Shaping a minibinder against TsaE

A tryptophan sits on a helix of TsaE, beside a set of strands and a loop near the start of the chain, and marks the site for this 69-residue minibinder. TsaE is a bacterial protein involved in the threonylcarbamoyladenosine modification of tRNA. Every structure and binding effect described here came from a model's predictions, not from measurement.

Target: MMNRRKITLNQQPPVITHSPAETHQWGRQFAKSLVPGTVVALYGELGAGKTHLTQGICAAFNVTEPVTSPTFTLINEYQGDLPIYHFDCYRIHSTWELIDMGAEEYFEGEGICLVEWAERVADILPPDTQHIRLEYI

Starting binder: MSKIIYIQPVEITEEDLENGDLFEDDLEDITEALKAGKKEFESSKYSVTFIKKGNTYYVYIVPKSFLRR

Structure prediction before any mutation:
């Protein structure tokens, strides 16, 4: 008979950051937990810090290119220690637009996918997606 | 100031569930919702989403205390 396991909820409590630099540093530290193939969904209104967080993550992987949200292009690709694929879904009207650009291949690949405005494409996110919500307070 | 909330799924296979793997007693209502095949579940303490892919359930548990101001 196999041993039964009891599952406990051991989630990190929310963190308050007091500046863009702190949000950047949080992203830099968070990136240490990411492995090739990870998809990270970012939620929050404009000004909540999603781009600062993304810049921190990219910095941790030694990306030296400017990191800006690809609102019109939908996907920016950066090369750091591994490929980073930066999506901005703000203007998406259906998930088909992102699928047509090959999003599922990115999500299934060996890079890190950072997906801003991920609520617009929830249906196609991998089920093991990591979720980060930022709230301006 | 910004508030950062980070949620990752708990992974439970159908084999785990058949072997009696369960959330602890204070999360028993989540276990029952999962067994009932629900896609989502709300309690006084948690907002929960279930995603099944293959033989694995991905359980996203958001404590409501994380959402308080």
């Amino acid at each position: 008979m196999m041993n039964r396991r009891k599952i406990t909820l051991n989630q990190q409590p929310p963190v308050i950051t007091h500046s863009p630099a702190e949000t950047h540093q949080w992203g830099r530290q968070f990136a240490k937990s990411l492995v090739p193939g990870t998809v990270v969904a970012l939620y929050g209104e404009l000004g909540a810090g999603k781009t600062h967080l993304t810049q921190g993550i990219c910095a941790a992987f030694n990306v030296t290119e400017p990191v800006t949200s690809p609102t019109f292009t939908l996907i920016n690709e950066y090369q750091g220690d591994l490929p980073i694929y930066h999506f901005d879904c703000y203007r998406i009207h259906s998930t088909w637009e992102l699928i047509d650009m090959g999003a599922e291949e990115y999500f299934e690949g060996e890079g890190i996918c950072l997906v801003e405005w991920a609520e617009r494409v929830a249906d196609i996110l991998p089920p093991d997606t990591q979720h980060i919500r930022l709230e301006y307070i | 100031m910004s508030k950062i909330i980070y949620i990752q799924p708990v992974e439970i296979t159908e084999e785990d569930l058949e072997n009696g793997d369960l959330f602890e007693d204070d999360l028993e209502d989540i276990t029952e919702a999962l067994k009932a095949g629900k896609k989502e579940f709300e309690s006084s303490k948690y907002s929960v989403t279930f995603i099944k892919k293959g033989n694995t359930y991905y359980v996203y548990i958001v404590p409501k205390s994380f959402l308080r101001r």

A script chose the substitutions, and each mutant was built from and compared with the best design so far, the incumbent. Substituted positions always belong to the binder.

Mutant 1. Tryptophan in place of Val10, on the second strand, was predicted to bind worse. Valine had rested against target Ile7, whereas the indole reached target Leu9, and binder Glu24 lost its backbone hydrogen bond to target Ile7. So large a ring may have disturbed the fit along this loop.

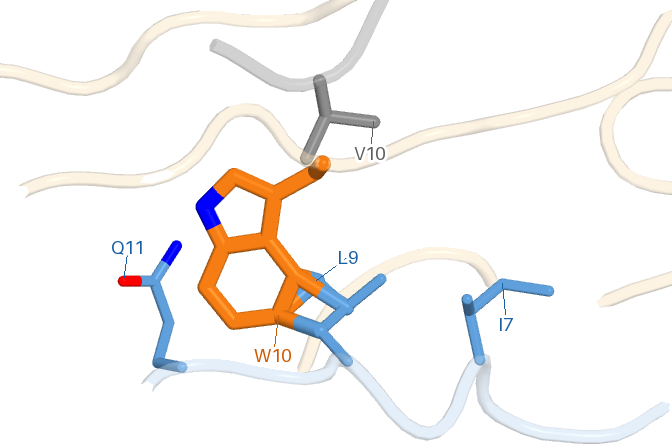
Tryptophan (orange) in place of Val10 (gray), with target Ile7, Leu9 and Gln11 (blue). Throughout, dashed lines are the polar contacts of just the one model drawn; some don't hold up in repeat predictions, and the text doesn't count them.

Mutant 2. Glutamate in place of Ile4, with aspartate in place of Phe66, ranked far worse. Ile4, on the first strand, had nestled against target Thr17, Trp26 and Leu134, and the loop residue Phe66 against target Gln11, Pro13 and Pro14. The model could no longer place the binder reliably. Charges probably suited these largely nonpolar contacts poorly, though either substitution could have been responsible.

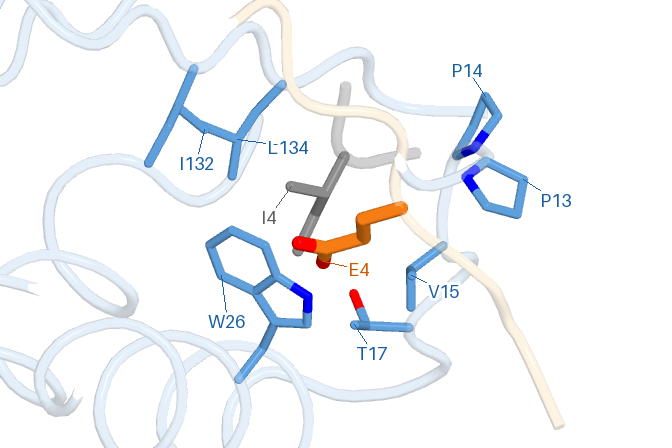
Glutamate in place of Ile4, overlaid on the earlier pose, with target Val15, Thr17, Trp26 and Leu134.

Mutant 3. Valine in place of Ser2, tyrosine in place of Ile5 and methionine in place of Ile51 left the ranking about level. On the first strand, Val2 met target Leu134 and Tyr5 hydrogen-bonded to target Glu135, while Met51, on the fourth, lay against target Pro127 and Asp128. Binder Lys3, Ile4 and Tyr6 lost some packing, perhaps offsetting those gains.

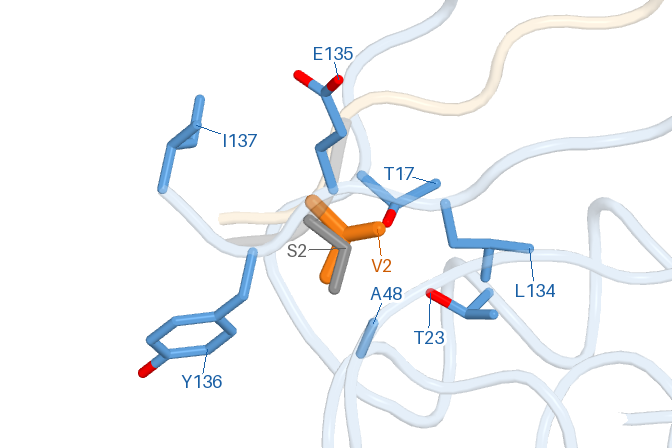
Valine in place of Ser2, with target Thr17, Ala48 and Leu134.

Mutant 4. Valine in place of Ser2, glutamine in place of Asp21 and serine in place of Thr49 came out ahead in the prediction and formed the new incumbent. Val2 traded a hydrogen bond to target Ala48 for nonpolar contact with target Leu134. In a loop, Gln21 gave up a salt bridge to target Arg5 but reached target Ile7. Ser49, on the fourth strand, hydrogen-bonded to the backbone of target Pro127, where threonine had made no steady contact. The credit could not be divided.

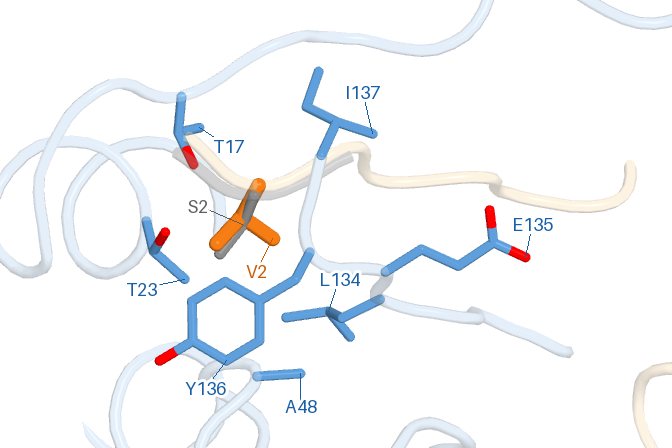
Valine in place of Ser2, near target Thr17, Ala48 and Leu134.

Mutant 5. Tryptophan in place of Leu27 and arginine in place of Leu67, both in loops, made little difference to the calculation. Leu27 had only grazed target Leu9, while Trp27 lay against it and target Ile7. Position 67 moved from target Tyr43 to Glu119, and binder Ile12 lost touch with target Ile7, so contacts seemed mostly to have been exchanged.

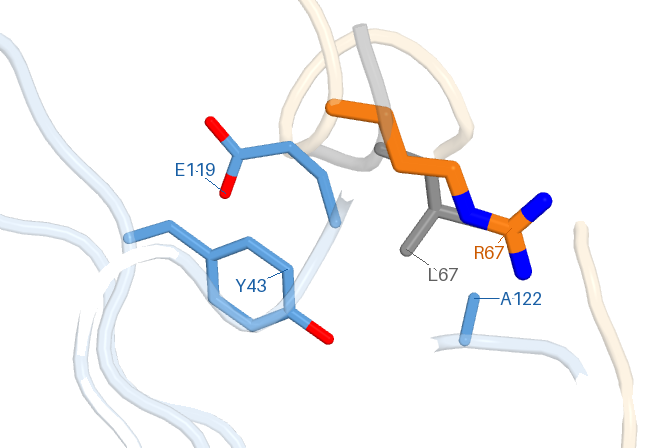
Arginine in place of Leu67, with target Tyr43, Glu119 and Ala122.

Mutant 6. With arginine in place of Lys3, predicted binding stayed about the same. Both side chains covered target Pro14, Ile16 and Ile137 and formed a salt bridge to target Glu135. Either long, positive residue apparently suited this first-strand position.

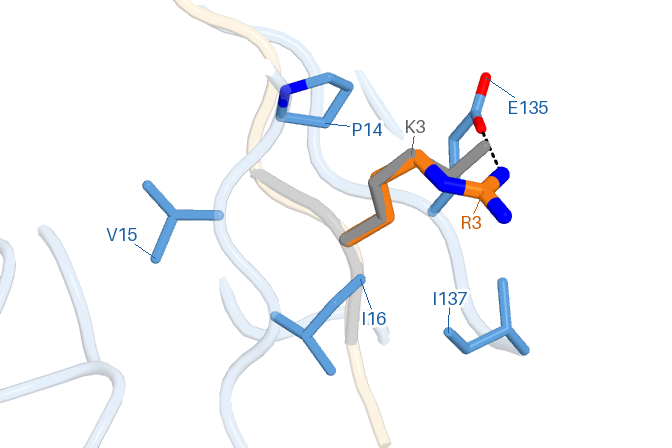
Arginine in place of Lys3, with target Pro14, Ile16, Glu135 and Ile137.

Mutant 7. Threonine in place of Val2, lysine in place of Ile12 and tyrosine in place of Phe66 were together disfavored by the calculation. The pose shifted. Thr2 regained the hydrogen bond to target Ala48, but Lys12, on the second strand, lost isoleucine's nonpolar contact with target Ile7. Position 66, which had settled against target Tyr43 and Arg133 in the incumbent, moved to target Pro13 and Pro14. Either departure may have hurt.

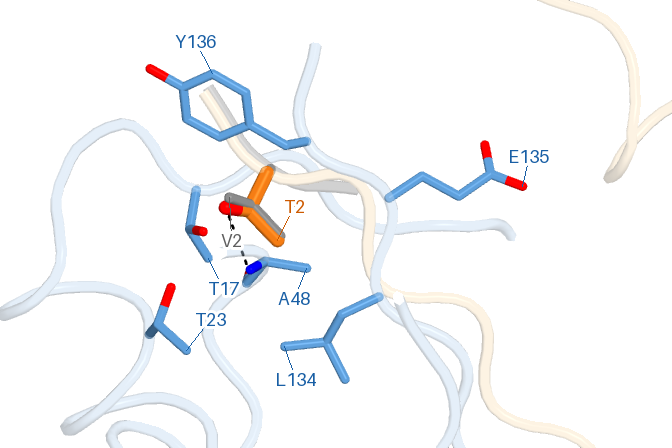
Threonine in place of Val2, with target Thr17, Ala48 and Leu134.

Mutant 8. Tryptophan in place of Phe66 was predicted to bind better and was carried forward. The indole kept phenylalanine's contacts with target Tyr43 and Arg133 and extended over target His131 and Ile132. Its broader face probably covered this patch more fully, and the gain belonged to this substitution alone.

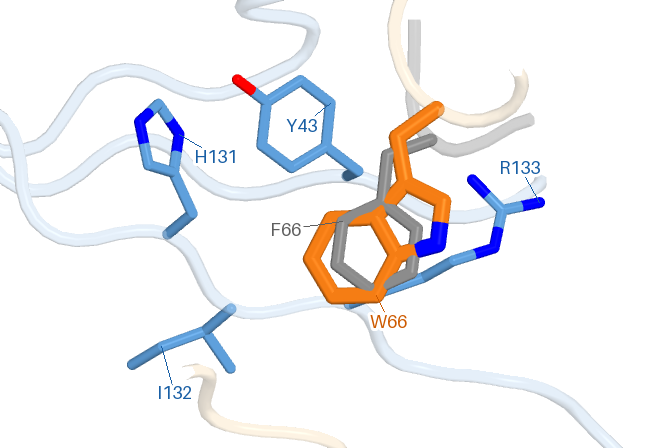
Tryptophan in place of Phe66, with target Tyr43, His131, Ile132 and Arg133.

Mutant 9. Alanine in place of Lys3, with lysine in place of Val62, came out far behind in the prediction. No dependable pose emerged. Alanine could supply neither lysine's long packing surface nor its salt bridge to target Glu135, and Lys62 put a charge where the fifth strand had met target His131. Either might explain the loss.

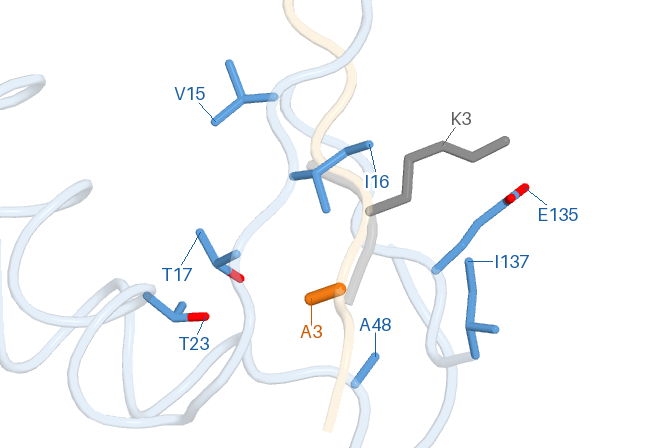
Alanine in place of Lys3, with target Ile16, Glu135 and Ile137.

Mutant 10. Tyrosine in place of Ile5 and glutamate in place of Leu22 ranked better, and both entered the incumbent. Tyr5 kept isoleucine's contact with target Pro14, spread onto target Arg133 and hydrogen-bonded to target Glu135. The loop residue Glu22 retained its backbone bond to target Ile7 and met target Lys6, a plausible partner for an acid. Tyr5 had also appeared in the level mutant 3, so its own contribution remained uncertain.

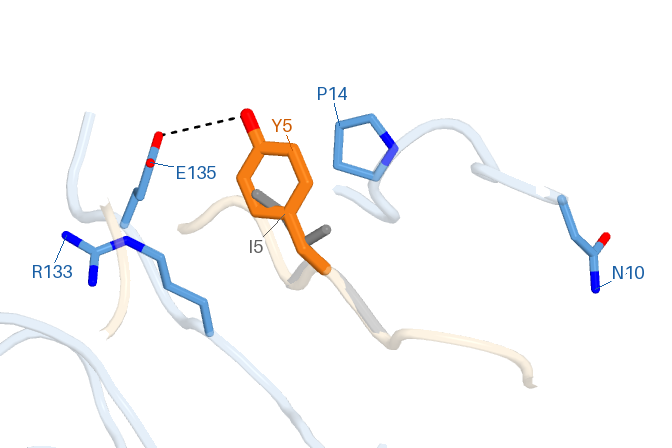
Tyrosine in place of Ile5, with target Pro14, Arg133 and Glu135.

Mutant 11. Valine in place of Phe23 neither rose nor fell appreciably in the ranking. The smaller side chain still touched target Ile7, suggesting that this loop position did not need a ring.

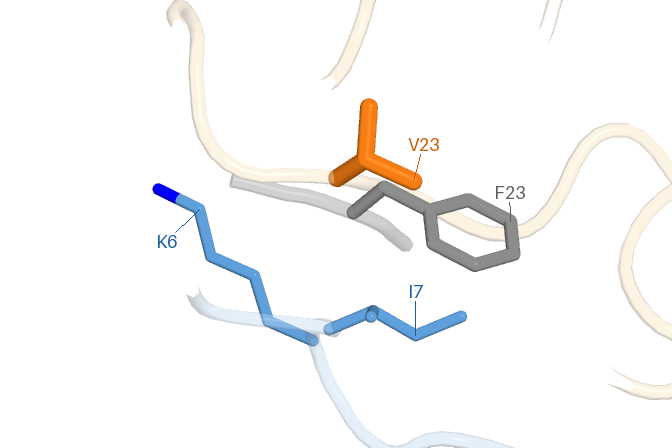
Valine in place of Phe23, with target Lys6 and Ile7.

Mutant 12. The calculation disfavored glycine in place of Gln8, lysine in place of Ser47 and isoleucine in place of Val62. Gly8, in a loop, formed a backbone bond with target Asn10. Lys47, on the fourth strand, gained a salt bridge to target Asp123, and Ile62 reached target Tyr43. However, binder Ile7 lost its backbone bond to target His131, and that weakened strand pairing may have outweighed the additions.

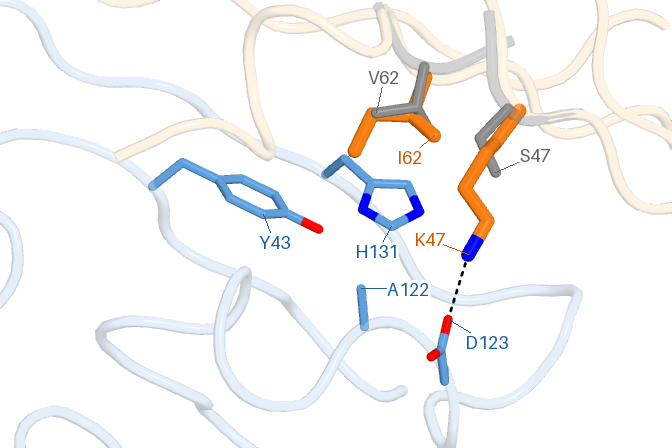
Isoleucine in place of Val62 and lysine in place of Ser47, with target Tyr43, Asp123 and His131.

Mutant 13. Glycine in place of Gln8, isoleucine in place of Leu34 and isoleucine in place of Val62 ranked worse. Position 34, on the second helix, had no steady target contact before or after. Binder Ile7 again let go of target His131, casting suspicion on the recurring Gly8 and Ile62.

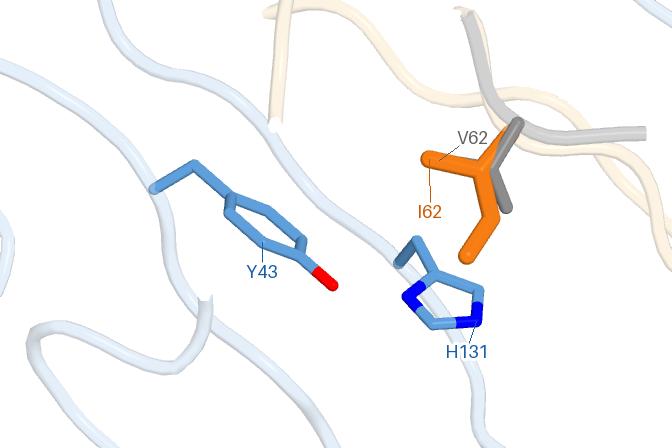
Isoleucine in place of Val62, with target Tyr43 and His131.

Mutant 14. Phenylalanine in place of Val10, tyrosine in place of Glu24 and lysine in place of Arg69 drew roughly even in the prediction. Phe10 added target Ile7 to its contact with target Leu9. Tyr24 kept its loop's backbone bond to target Ile7 but exchanged target Thr8 and Leu9 for Lys6. At the tail, Lys69 reached target Glu119 while staying near target Arg120. Gains and losses apparently balanced.

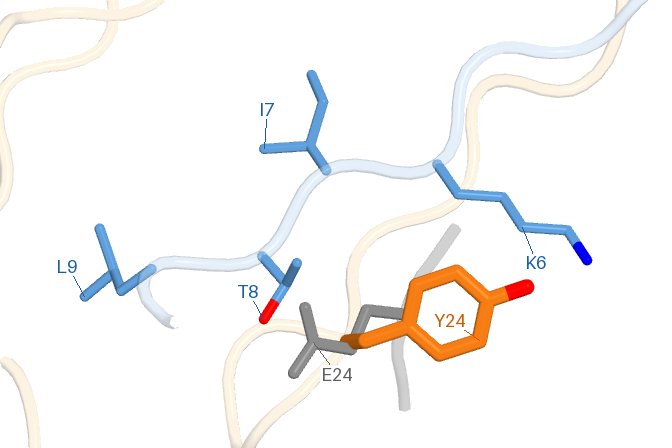
Tyrosine in place of Glu24, with target Lys6, Ile7, Thr8 and Leu9.

Mutant 15. Lysine in place of Ser47, methionine in place of Ile51 and glycine in place of Tyr60 were favored by the calculation and kept. Lys47 paired with target Asp123, and Met51 covered target Pro127 as well as Asp128. On the fifth strand, Gly60 surrendered tyrosine's contacts with target Asp128 and Gln130 but bonded to the backbone of target Pro127. Removing the ring may have allowed a closer approach, though no substitution was isolated.

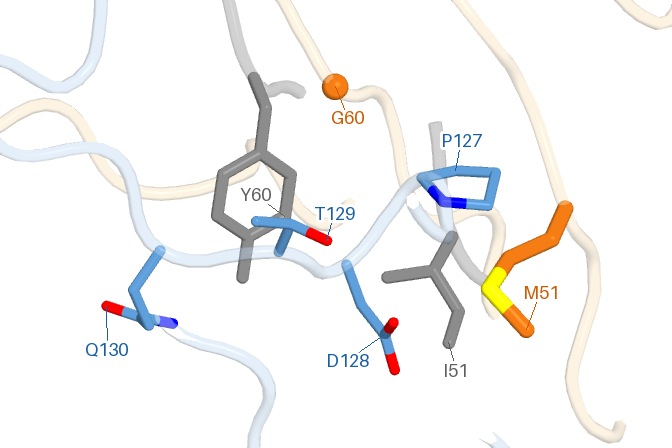
Glycine in place of Tyr60 and methionine in place of Ile51, with target Pro127, Asp128 and Gln130.

Mutant 16. Methionine in place of Ile7 was predicted to bind about equally well. It lost contact with target Leu9 but kept target Gln11 and the backbone bond to target His131, which perhaps mattered more at this end of the first strand.

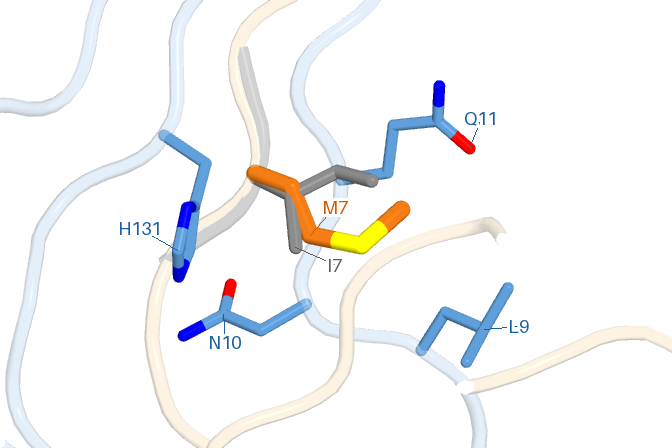
Methionine in place of Ile7, with target Leu9, Gln11 and His131.

Mutant 17. Valine in place of Phe23, alanine in place of Val59 and isoleucine in place of Val62 came out behind in the prediction. Val23 slipped off target Ile7 this time, position 59 on the fifth strand still only brushed target Pro127, and Ile62 added target Tyr43. The contacts did not single out a cause, although every mutant carrying Ile62 had ranked worse.

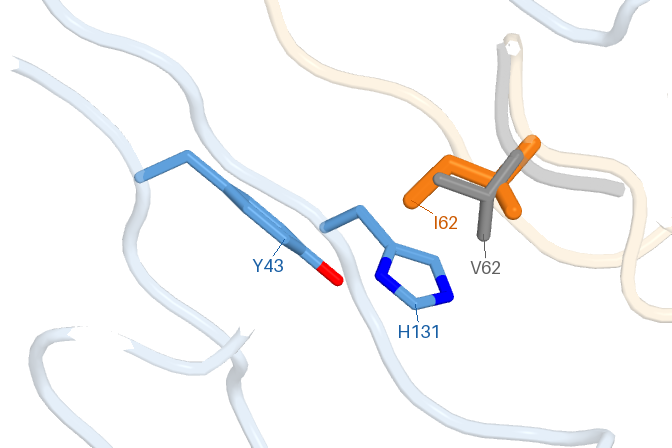
Isoleucine in place of Val62, beside target Tyr43 and His131.

The best design was mutant 15, which ranked far better than the start and had a confidently predicted interface. It carried Val2, Tyr5, Gln21, Glu22, Lys47, Ser49, Met51, Gly60 and Trp66.

Final binder: MVKIYYIQPVEITEEDLENGQEFEDDLEDITEALKAGKKEFESSKYKVSFMKKGNTYYVGIVPKSWLRR

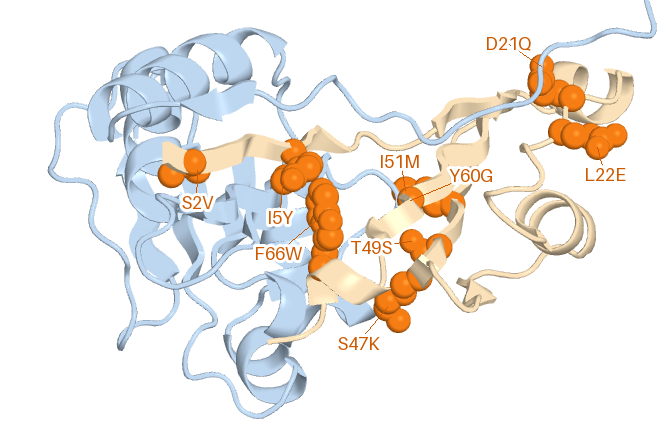
The final complex, with the target pale blue, the binder pale orange and side chains that differ from the start as orange spheres.

Against TsaE, the predictions favored a first strand whose backbone paired with target Val15 and Thr17 on one side and His131 through Ile137 on the other. Its preferred side chains were nonpolar Ile4 and aromatic Tyr6 against target Trp26, with a long positive residue at position 3 and tyrosine at 5 near target Glu135. The clearest single gain was tryptophan at binder position 66, over target Tyr43 and Arg133.

The favored design also held target Ile7 through the backbone of binder positions 22 and 24 and nonpolar side chains at 10, 12 and 23. Lys47 facing target Asp123, and Ser49, Met51 and Gly60 around target Pro127, were supported only in combinations. The predictions argued against tryptophan at binder position 10 and, less certainly because they never came alone, against acids at 4 and 66, alanine at 3, glycine at 8, lysine at 12, and lysine or isoleucine at 62.